# Fitting a nanobody to a MaoC-like protein

An arginine sits beside a proline in a loop of our target, a MaoC-like domain-containing protein from Actinomycetes. It brings a positive charge to a site that also offers hydrophobic side chains and exposed backbone.

Target sequence: MTQAQTLAKGDILAEDTHLITRESLVRYAGAAGDFNSIHYSDQAAKDAGLPGVLAHGMLTGALALQTVIDWLGGDSTRIRSYETRFTRPVVVDASAGAKVVVTAKVGKVEDDSIRVDLVVKCDDTTVLGKTQATVAR

Starting nanobody: QLQLVESGGGLVQAGGSLRLSCTASGSVWYMGWFRQGPGKEREFVASIFSDDDETYYADSVKGRFTISRDNAKNTLYLQMNSLKSEDTAVYYCAALTFDEHFRDIRHWGKGTRVTVSS

The two are predicted to dock like this:
Amino acid sequence: MTQAQTLAKGDILAEDTHLITRESLVRYAGAAGDFNSIHYSDQAAKDAGLPGVLAHGMLTGALALQTVIDWLGGDSTRIRSYETRFTRPVVVDASAGAKVVVTAKVGKVEDDSIRVDLVVKCDDTTVLGKTQATVAR
Amino acid sequence: QLQLVESGGGLVQAGGSLRLSCTASGSVWYMGWFRQGPGKEREFVASIFSDDDETYYADSVKGRFTISRDNAKNTLYLQMNSLKSEDTAVYYCAALTFDEHFRDIRHWGKGTRVTVSS
């Protein structure tokens, strides 16, 4: 399944909202082997001069890519490459968590691929920079 | 490999001002200042995030210190005004980067000494 024939730069492909909870961070820490205490201890975050307990950058990046995979009907084999930069932390409130909104847009259309540009926001603030996936047509 | 080079420390009279600098050799998303006074543990002073310049301050310095940065020079600044003897410390620049496994790594400079005399 492909929609590349009708796509133009700027077209919105998908928009998802992802909820990250303190439980999400515990599960991710175990899966990734990243037990830096800034991801689970309010005191550690405060001692490091951070705005609160932070989501792992890779979790946020993975959620952004999941939006592209879902748009592709789950066909992750069409993903040729993925690039992101961690520019702003995602603070995960103990009770409310954090809502991460991912907007996927067409950035460039080529003969054999599409570059999908991803805008990733938390609290209306962009949290990942230069976030792009290249998708086979 | 990330390197942090601090400068600007020195001797200053109480009520005076100093400006500290820290130059990073590569890209970071978080930079901050910590300090360690005589006989004390290292404590947070101020921090800044690279893309939106959001800043955070320890209560003991709020209103007197200002953190800022110059992205073109990859340099962090700490303007310290209304200095008190309790501000006497070695000031350390700190930064966070990601390694190839995308885990946060904290980097420290070697520090610059600030002495506030009465």

Every structure and binding effect here is computed, not measured. Numbering runs sequentially along each chain rather than by an antibody scheme, and residues belong to the nanobody unless marked as the target's. Each design is built from, and compared with, the best one so far, called the parent.

## W29E/D51Y

W29 rests on target P89, while D51 grazes target T87. What does W29E/D51Y do to binding?

Predicted binding falls, and no reliable pose emerges. Trading an aromatic ring for a charge beside proline may cost packing, though either replacement could be responsible.

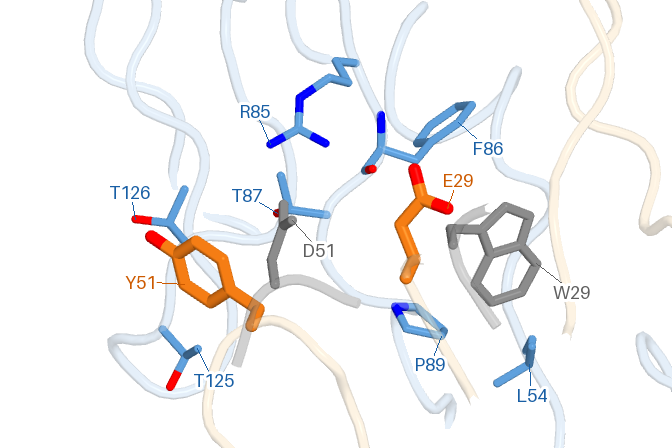
W29E/D51Y near target T87 and P89, with old side chains gray, new ones orange and target residues blue. In every panel, a dashed line is a polar contact in that particular model; the text goes by what most predictions agree on, which may be fewer bonds.

## D52F/E54T/F102Y

D52 and E54 form salt bridges with target R88, and F102 lies against target M58. Is D52F/E54T/F102Y likely to strengthen binding?

No, it is predicted to weaken it, leaving the pose uncertain. Removing both acids plausibly deprives the target arginine of its partners, but F102Y may contribute.

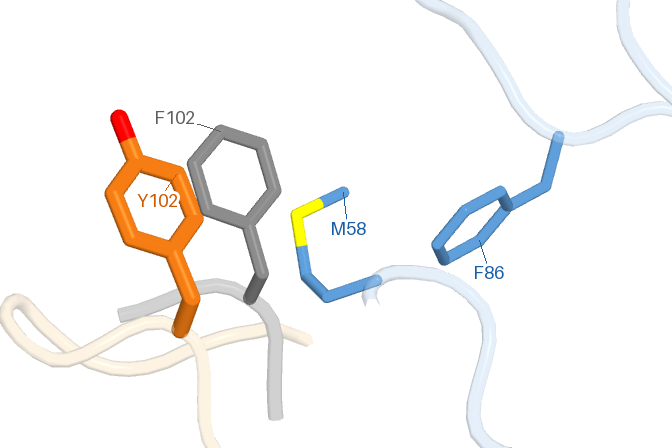
F102Y beside target M58 and F86.

## R106Q

R106 only brushes target A48. Would one expect R106Q to bind less well than the parent?

Yes, weaker binding is expected. The nanobody cannot be placed with confidence, and so faint an original contact does not explain why.

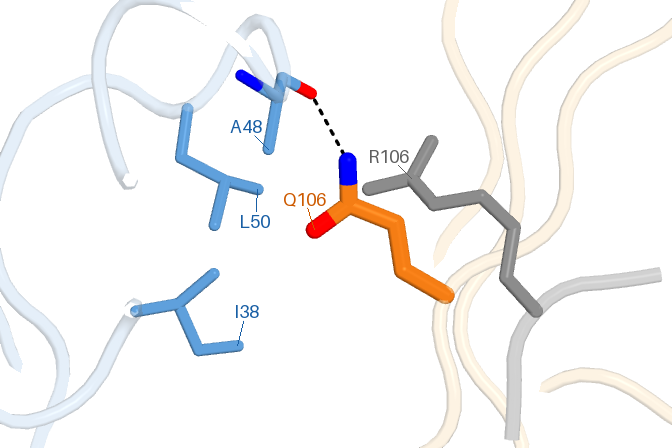
R106Q with target I38, A48 and L50.

## Y56N

Y56 leans on target P51. How does Y56N affect binding?

Modelled binding is reduced, with no dependable pose. Aromatic rings sit well against proline, and small, polar asparagine probably cannot supply that surface.

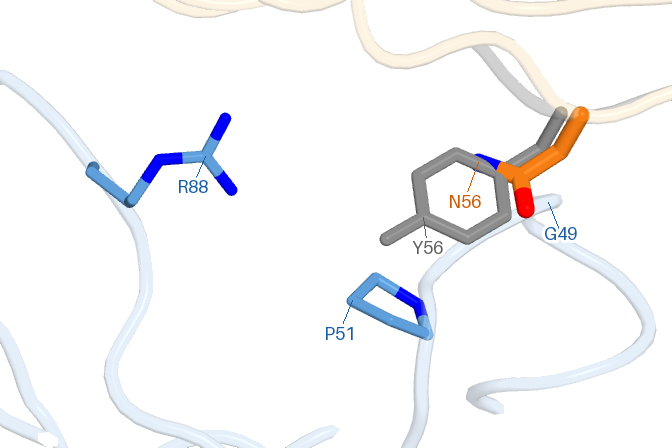
Y56N near target G49, P51 and R88.

## Y30S/D52Q

Y30 hydrogen-bonds to the backbone of target A48 and touches target L50, while D52 pairs with target R88. Is Y30S/D52Q likely to tighten binding?

No, the prediction is about neutral, and the parent stays. Neither new residue keeps a steady contact, and the pose shifts: F49 leaves target P89, W29 gains target L50 and L54, and D104 meets target I38. The new packing may offset the losses.

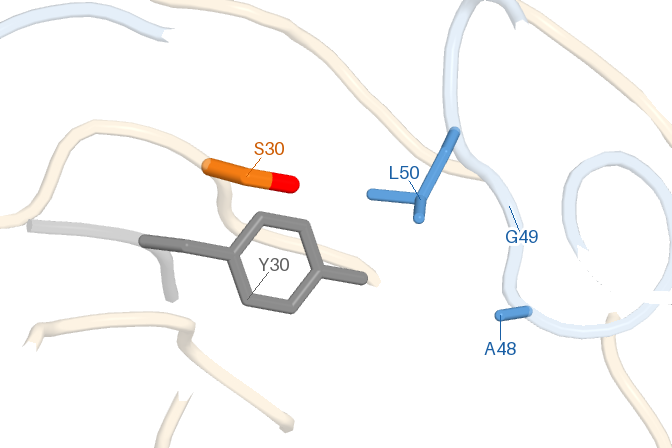
Y30S beside target A48, G49 and L50.

## S47T/F102Y/D104N

S47 hydrogen-bonds to the backbone of target G49, F102 contacts target M58, and D104 skims target N36, I38 and H39. Should we anticipate weaker binding from S47T/F102Y/D104N?

Yes, computed binding is weaker and the pose unresolved. Threonine's extra methyl might crowd the backbone bond, but its effect is not isolated.

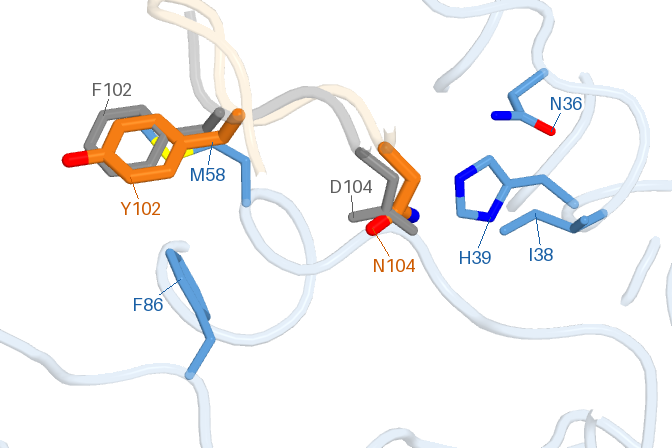
F102Y/D104N among target N36, I38, H39 and M58.

## W29L/R103V

W29 covers target P89, and R103 lightly touches target G33 and D34. What follows from W29L/R103V?

Reduced binding is predicted, without a trustworthy pose. Both designs that remove W29 fare worse, suggesting its broad ring matters, although each carries another replacement.

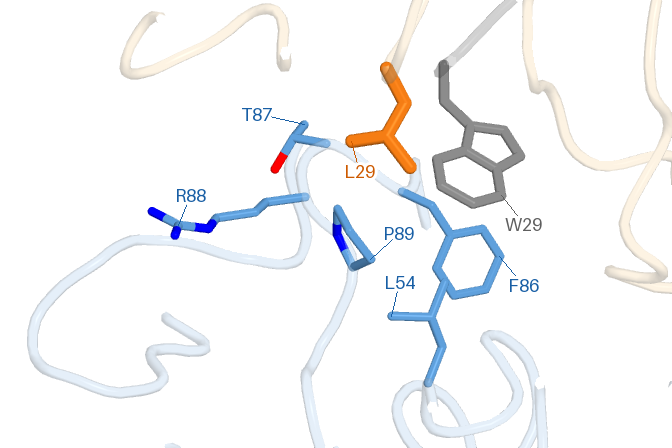
W29L near target L54, F86 and P89.

## F102H

F102 sits against target M58. Is F102H likely to improve binding?

No, binding is predicted to weaken, and no clear pose forms. The more polar histidine ring may be a poor neighbor for methionine while still demanding space.

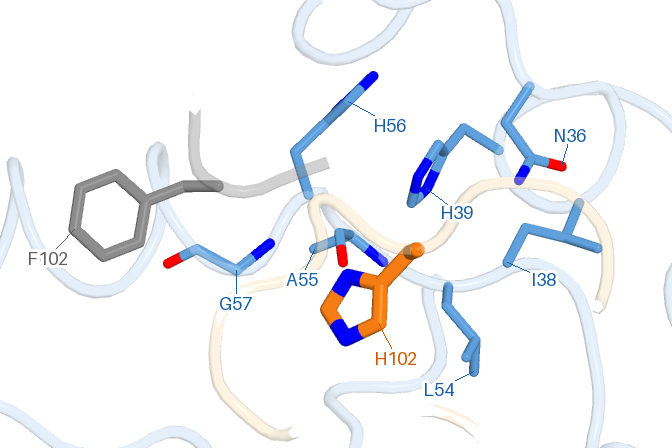
F102H laid onto the parent's pose, near target I38, H56 and G57.

## S47H/F49L

S47 bonds to the backbone of target G49, while F49 spans target P51 and P89. Would one expect S47H/F49L to trail the parent?

Yes, weaker binding is expected, and the placement is unreliable. Histidine may be too bulky for serine's spot, or leucine may cover the prolines less well.

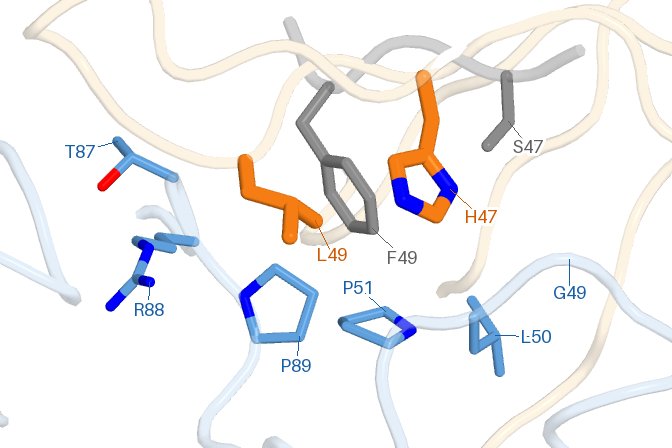
S47H/F49L with target G49, P51 and P89.

## S47Y/F49E/R103H

Again S47 holds the backbone of target G49, F49 meets the target prolines, and R103 grazes target G33 and D34. What is the consequence of S47Y/F49E/R103H?

Computed binding drops, with no convincing pose. Crowding at position 47 and a charge against the prolines are both plausible causes.

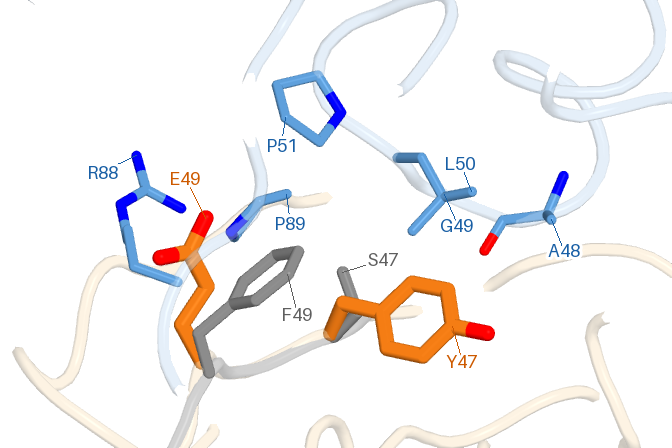
S47Y/F49E laid onto the parent's pose, near target G49, P51 and P89.

## F49W/F102G

F49 contacts target P51 and P89, and F102 contacts target M58. Is F49W/F102G likely to strengthen binding?

Yes, stronger binding is predicted, and this becomes the parent. W49 keeps both prolines and adds target R88, while G102 only skims target G57 and F86. D51 takes over E54's salt bridge to target R88, and L96 reaches target L50. Y30 gains target P51 but loses its bond to target A48.

The larger ring probably covers the loops better, and glycine may let the nanobody settle, but their contributions cannot be separated.

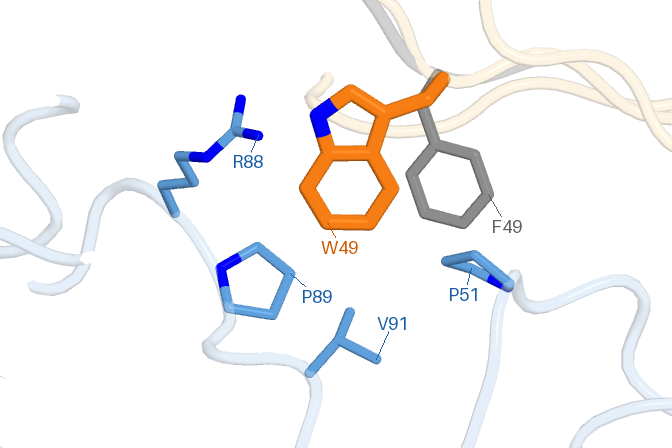
F49W with target P51, R88, P89 and V91, the old binder laid onto the new pose.

## Y56S

Y56 still rests on target P51. Should we anticipate weaker binding from Y56S?

Yes, modelled binding weakens and the pose becomes doubtful. Like asparagine, serine presumably offers too little surface to cover the proline.

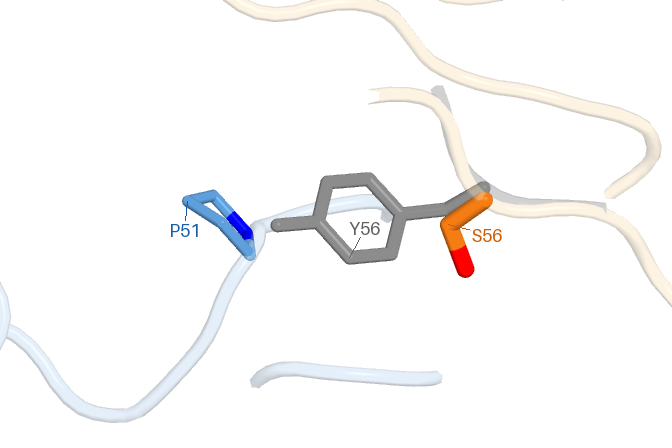
Y56S laid onto the parent's pose beside target P51.

## L96W

L96 touches target L50. What does L96W do to binding?

Predicted binding is greatly enhanced, making this the new parent. W96 retains target L50 and extends to target I38 and A48. This lone replacement earns the credit, probably because tryptophan fills a hydrophobic patch that leucine only partly covers.

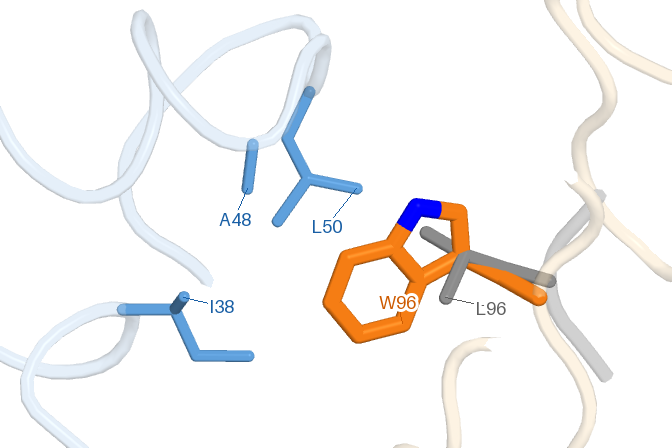
L96W against target I38, A48 and L50.

## F98W

In this parent, F98 lies along target F86, T87, R88 and P89. Is F98W likely to tighten binding?

No, far weaker binding is predicted. W98 touches the same residues, but the hydrogen bond between the backbones of G102 and target G57 disappears. E54 regains target R88 and R103 meets target D34, evidently without compensating. The bigger ring may push its own loop out of position, though the contacts hardly explain so large a drop.

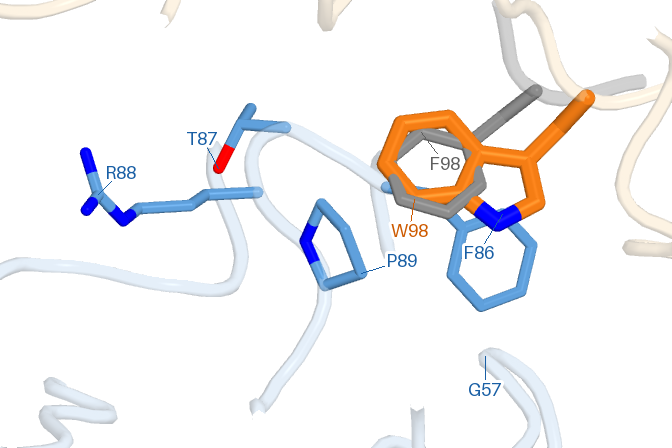
F98W with target G57 and the target loop from F86 to P89.

## Y56F

Y56 presses its ring against target P51. Would one expect Y56F to bind less well?

No, comparable binding is expected, and the parent is kept. F56 preserves the proline contact. Set beside asparagine and serine, this suggests that the ring matters and the hydroxyl is dispensable.

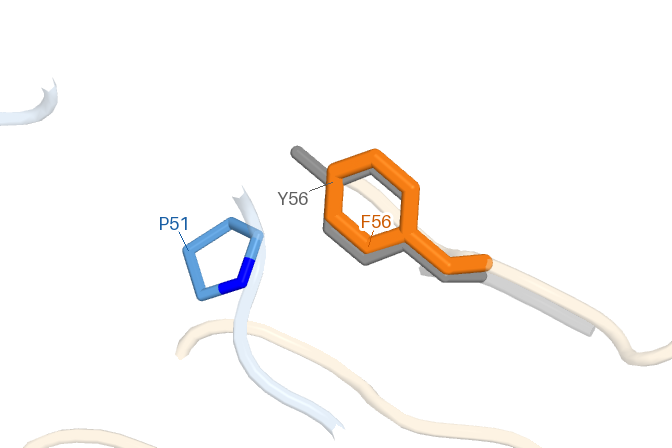
Y56F beside target P51.

## Y30M/W96Y/D104W

Y30 now bonds to the backbone of target G49 and touches target L50 and P51. W96 covers target I38, A48 and L50, and D104 meets target I38. How does Y30M/W96Y/D104W change binding?

Computed binding improves, and all three replacements carry forward. M30 keeps only target P51. Y96 stays on target L50 and hydrogen-bonds to the backbone of target A48, while W104 covers target I38, A48 and L50. D59 gains a salt bridge with target K46.

In exchange, W29 leaves target L54, D51 stops packing against target R88, and G102 loses its bond to target G57. W104 seems to inherit the hydrophobic patch while Y96 adds a polar anchor, but no replacement is tested alone.

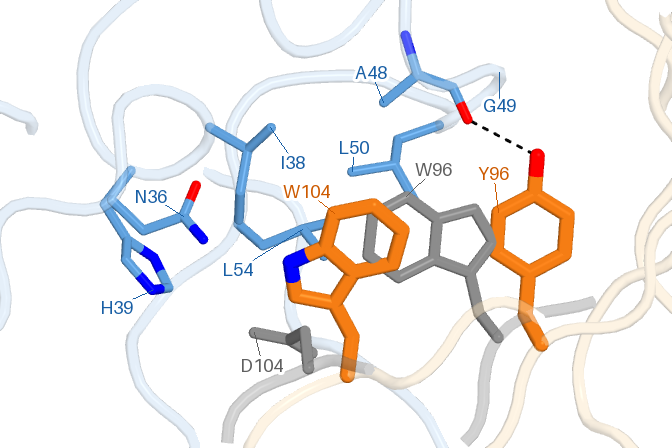
W96Y/D104W around target I38, A48 and L50.

## F98Y/R106Q

F98 lines the target loop from F86 to P89, and R106 now hydrogen-bonds to the backbone of target A48. Is F98Y/R106Q likely to strengthen binding?

No, it is predicted to weaken it. Both new residues keep those contacts and G102 regains target G57, but W49 loses target V91 and D59 loses target K46. R106Q is a reasonable suspect, since it also fares worse alone.

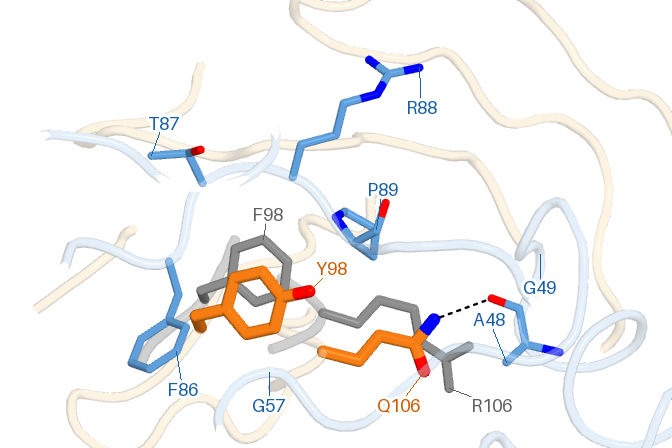
F98Y/R106Q with target A48, G57, F86 and P89.

## D52S/F98Y/W104F

D52 pairs with target R88, F98 follows the same target loop, and W104 covers target I38, A48 and L50. Should we anticipate weaker binding from D52S/F98Y/W104F?

No, predicted binding is comparable, so the parent stands. S52 has no lasting contact, Y98 touches target G57, F86 and P89, and F104 keeps target I38 and L50. W29 picks up target T87 and R88, and G102 bonds to target G57 again, which may balance the lost salt bridge.

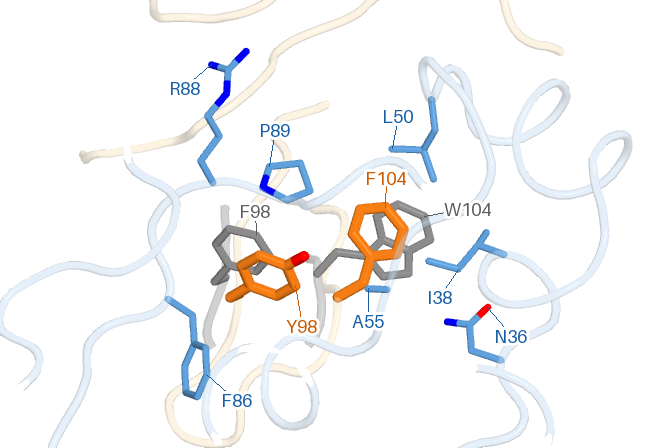
F98Y/W104F among target I38, L50, F86 and P89.

## What this target wants

The best design is the one made by Y30M/W96Y/D104W, which differs from the start by Y30M/F49W/L96Y/F102G/D104W. It is predicted to bind far better than the starting nanobody, with a confidently modelled interface.

Final sequence: QLQLVESGGGLVQAGGSLRLSCTASGSVWMMGWFRQGPGKEREFVASIWSDDDETYYADSVKGRFTISRDNAKNTLYLQMNSLKSEDTAVYYCAAYTFDEHGRWIRHWGKGTRVTVSS

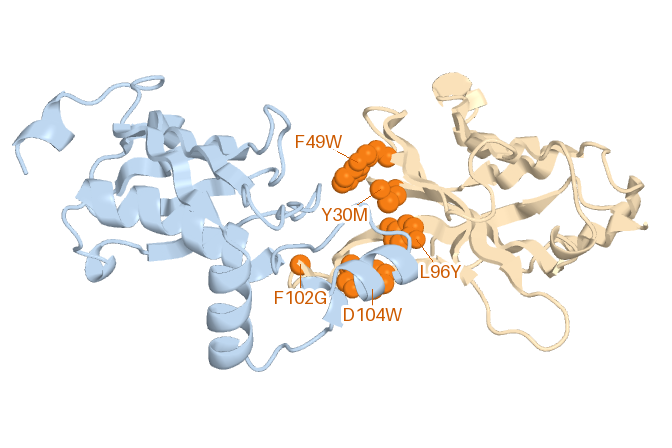
The whole final complex, with the target pale blue, the nanobody pale orange and side chains that differ from the start as orange spheres.

The predictions favor aromatic rings over the target's prolines: W29 on target P89, tyrosine or phenylalanine at 56 on target P51, and W49 across both. They also favor aromatics at 96 and 104 over target I38, A48 and L50, the patch behind the clearest single gain. Position 98 suits phenylalanine and may tolerate tyrosine.

Polar contacts surround this core. D51 and D52 pair with target R88, although D52 can go when other contacts appear to compensate, and D59 pairs with target K46. S47 bonds to the backbone of target G49, and Y96 and R106 to that of target A48.

The predictions argue against tryptophan at 98, small polar residues at 56, histidine at 102 and glutamine at 106. Less certainly, because these replacements come bundled with others, they disfavor enlarging S47, losing the ring at 29 or 49, and removing D52 and E54 together.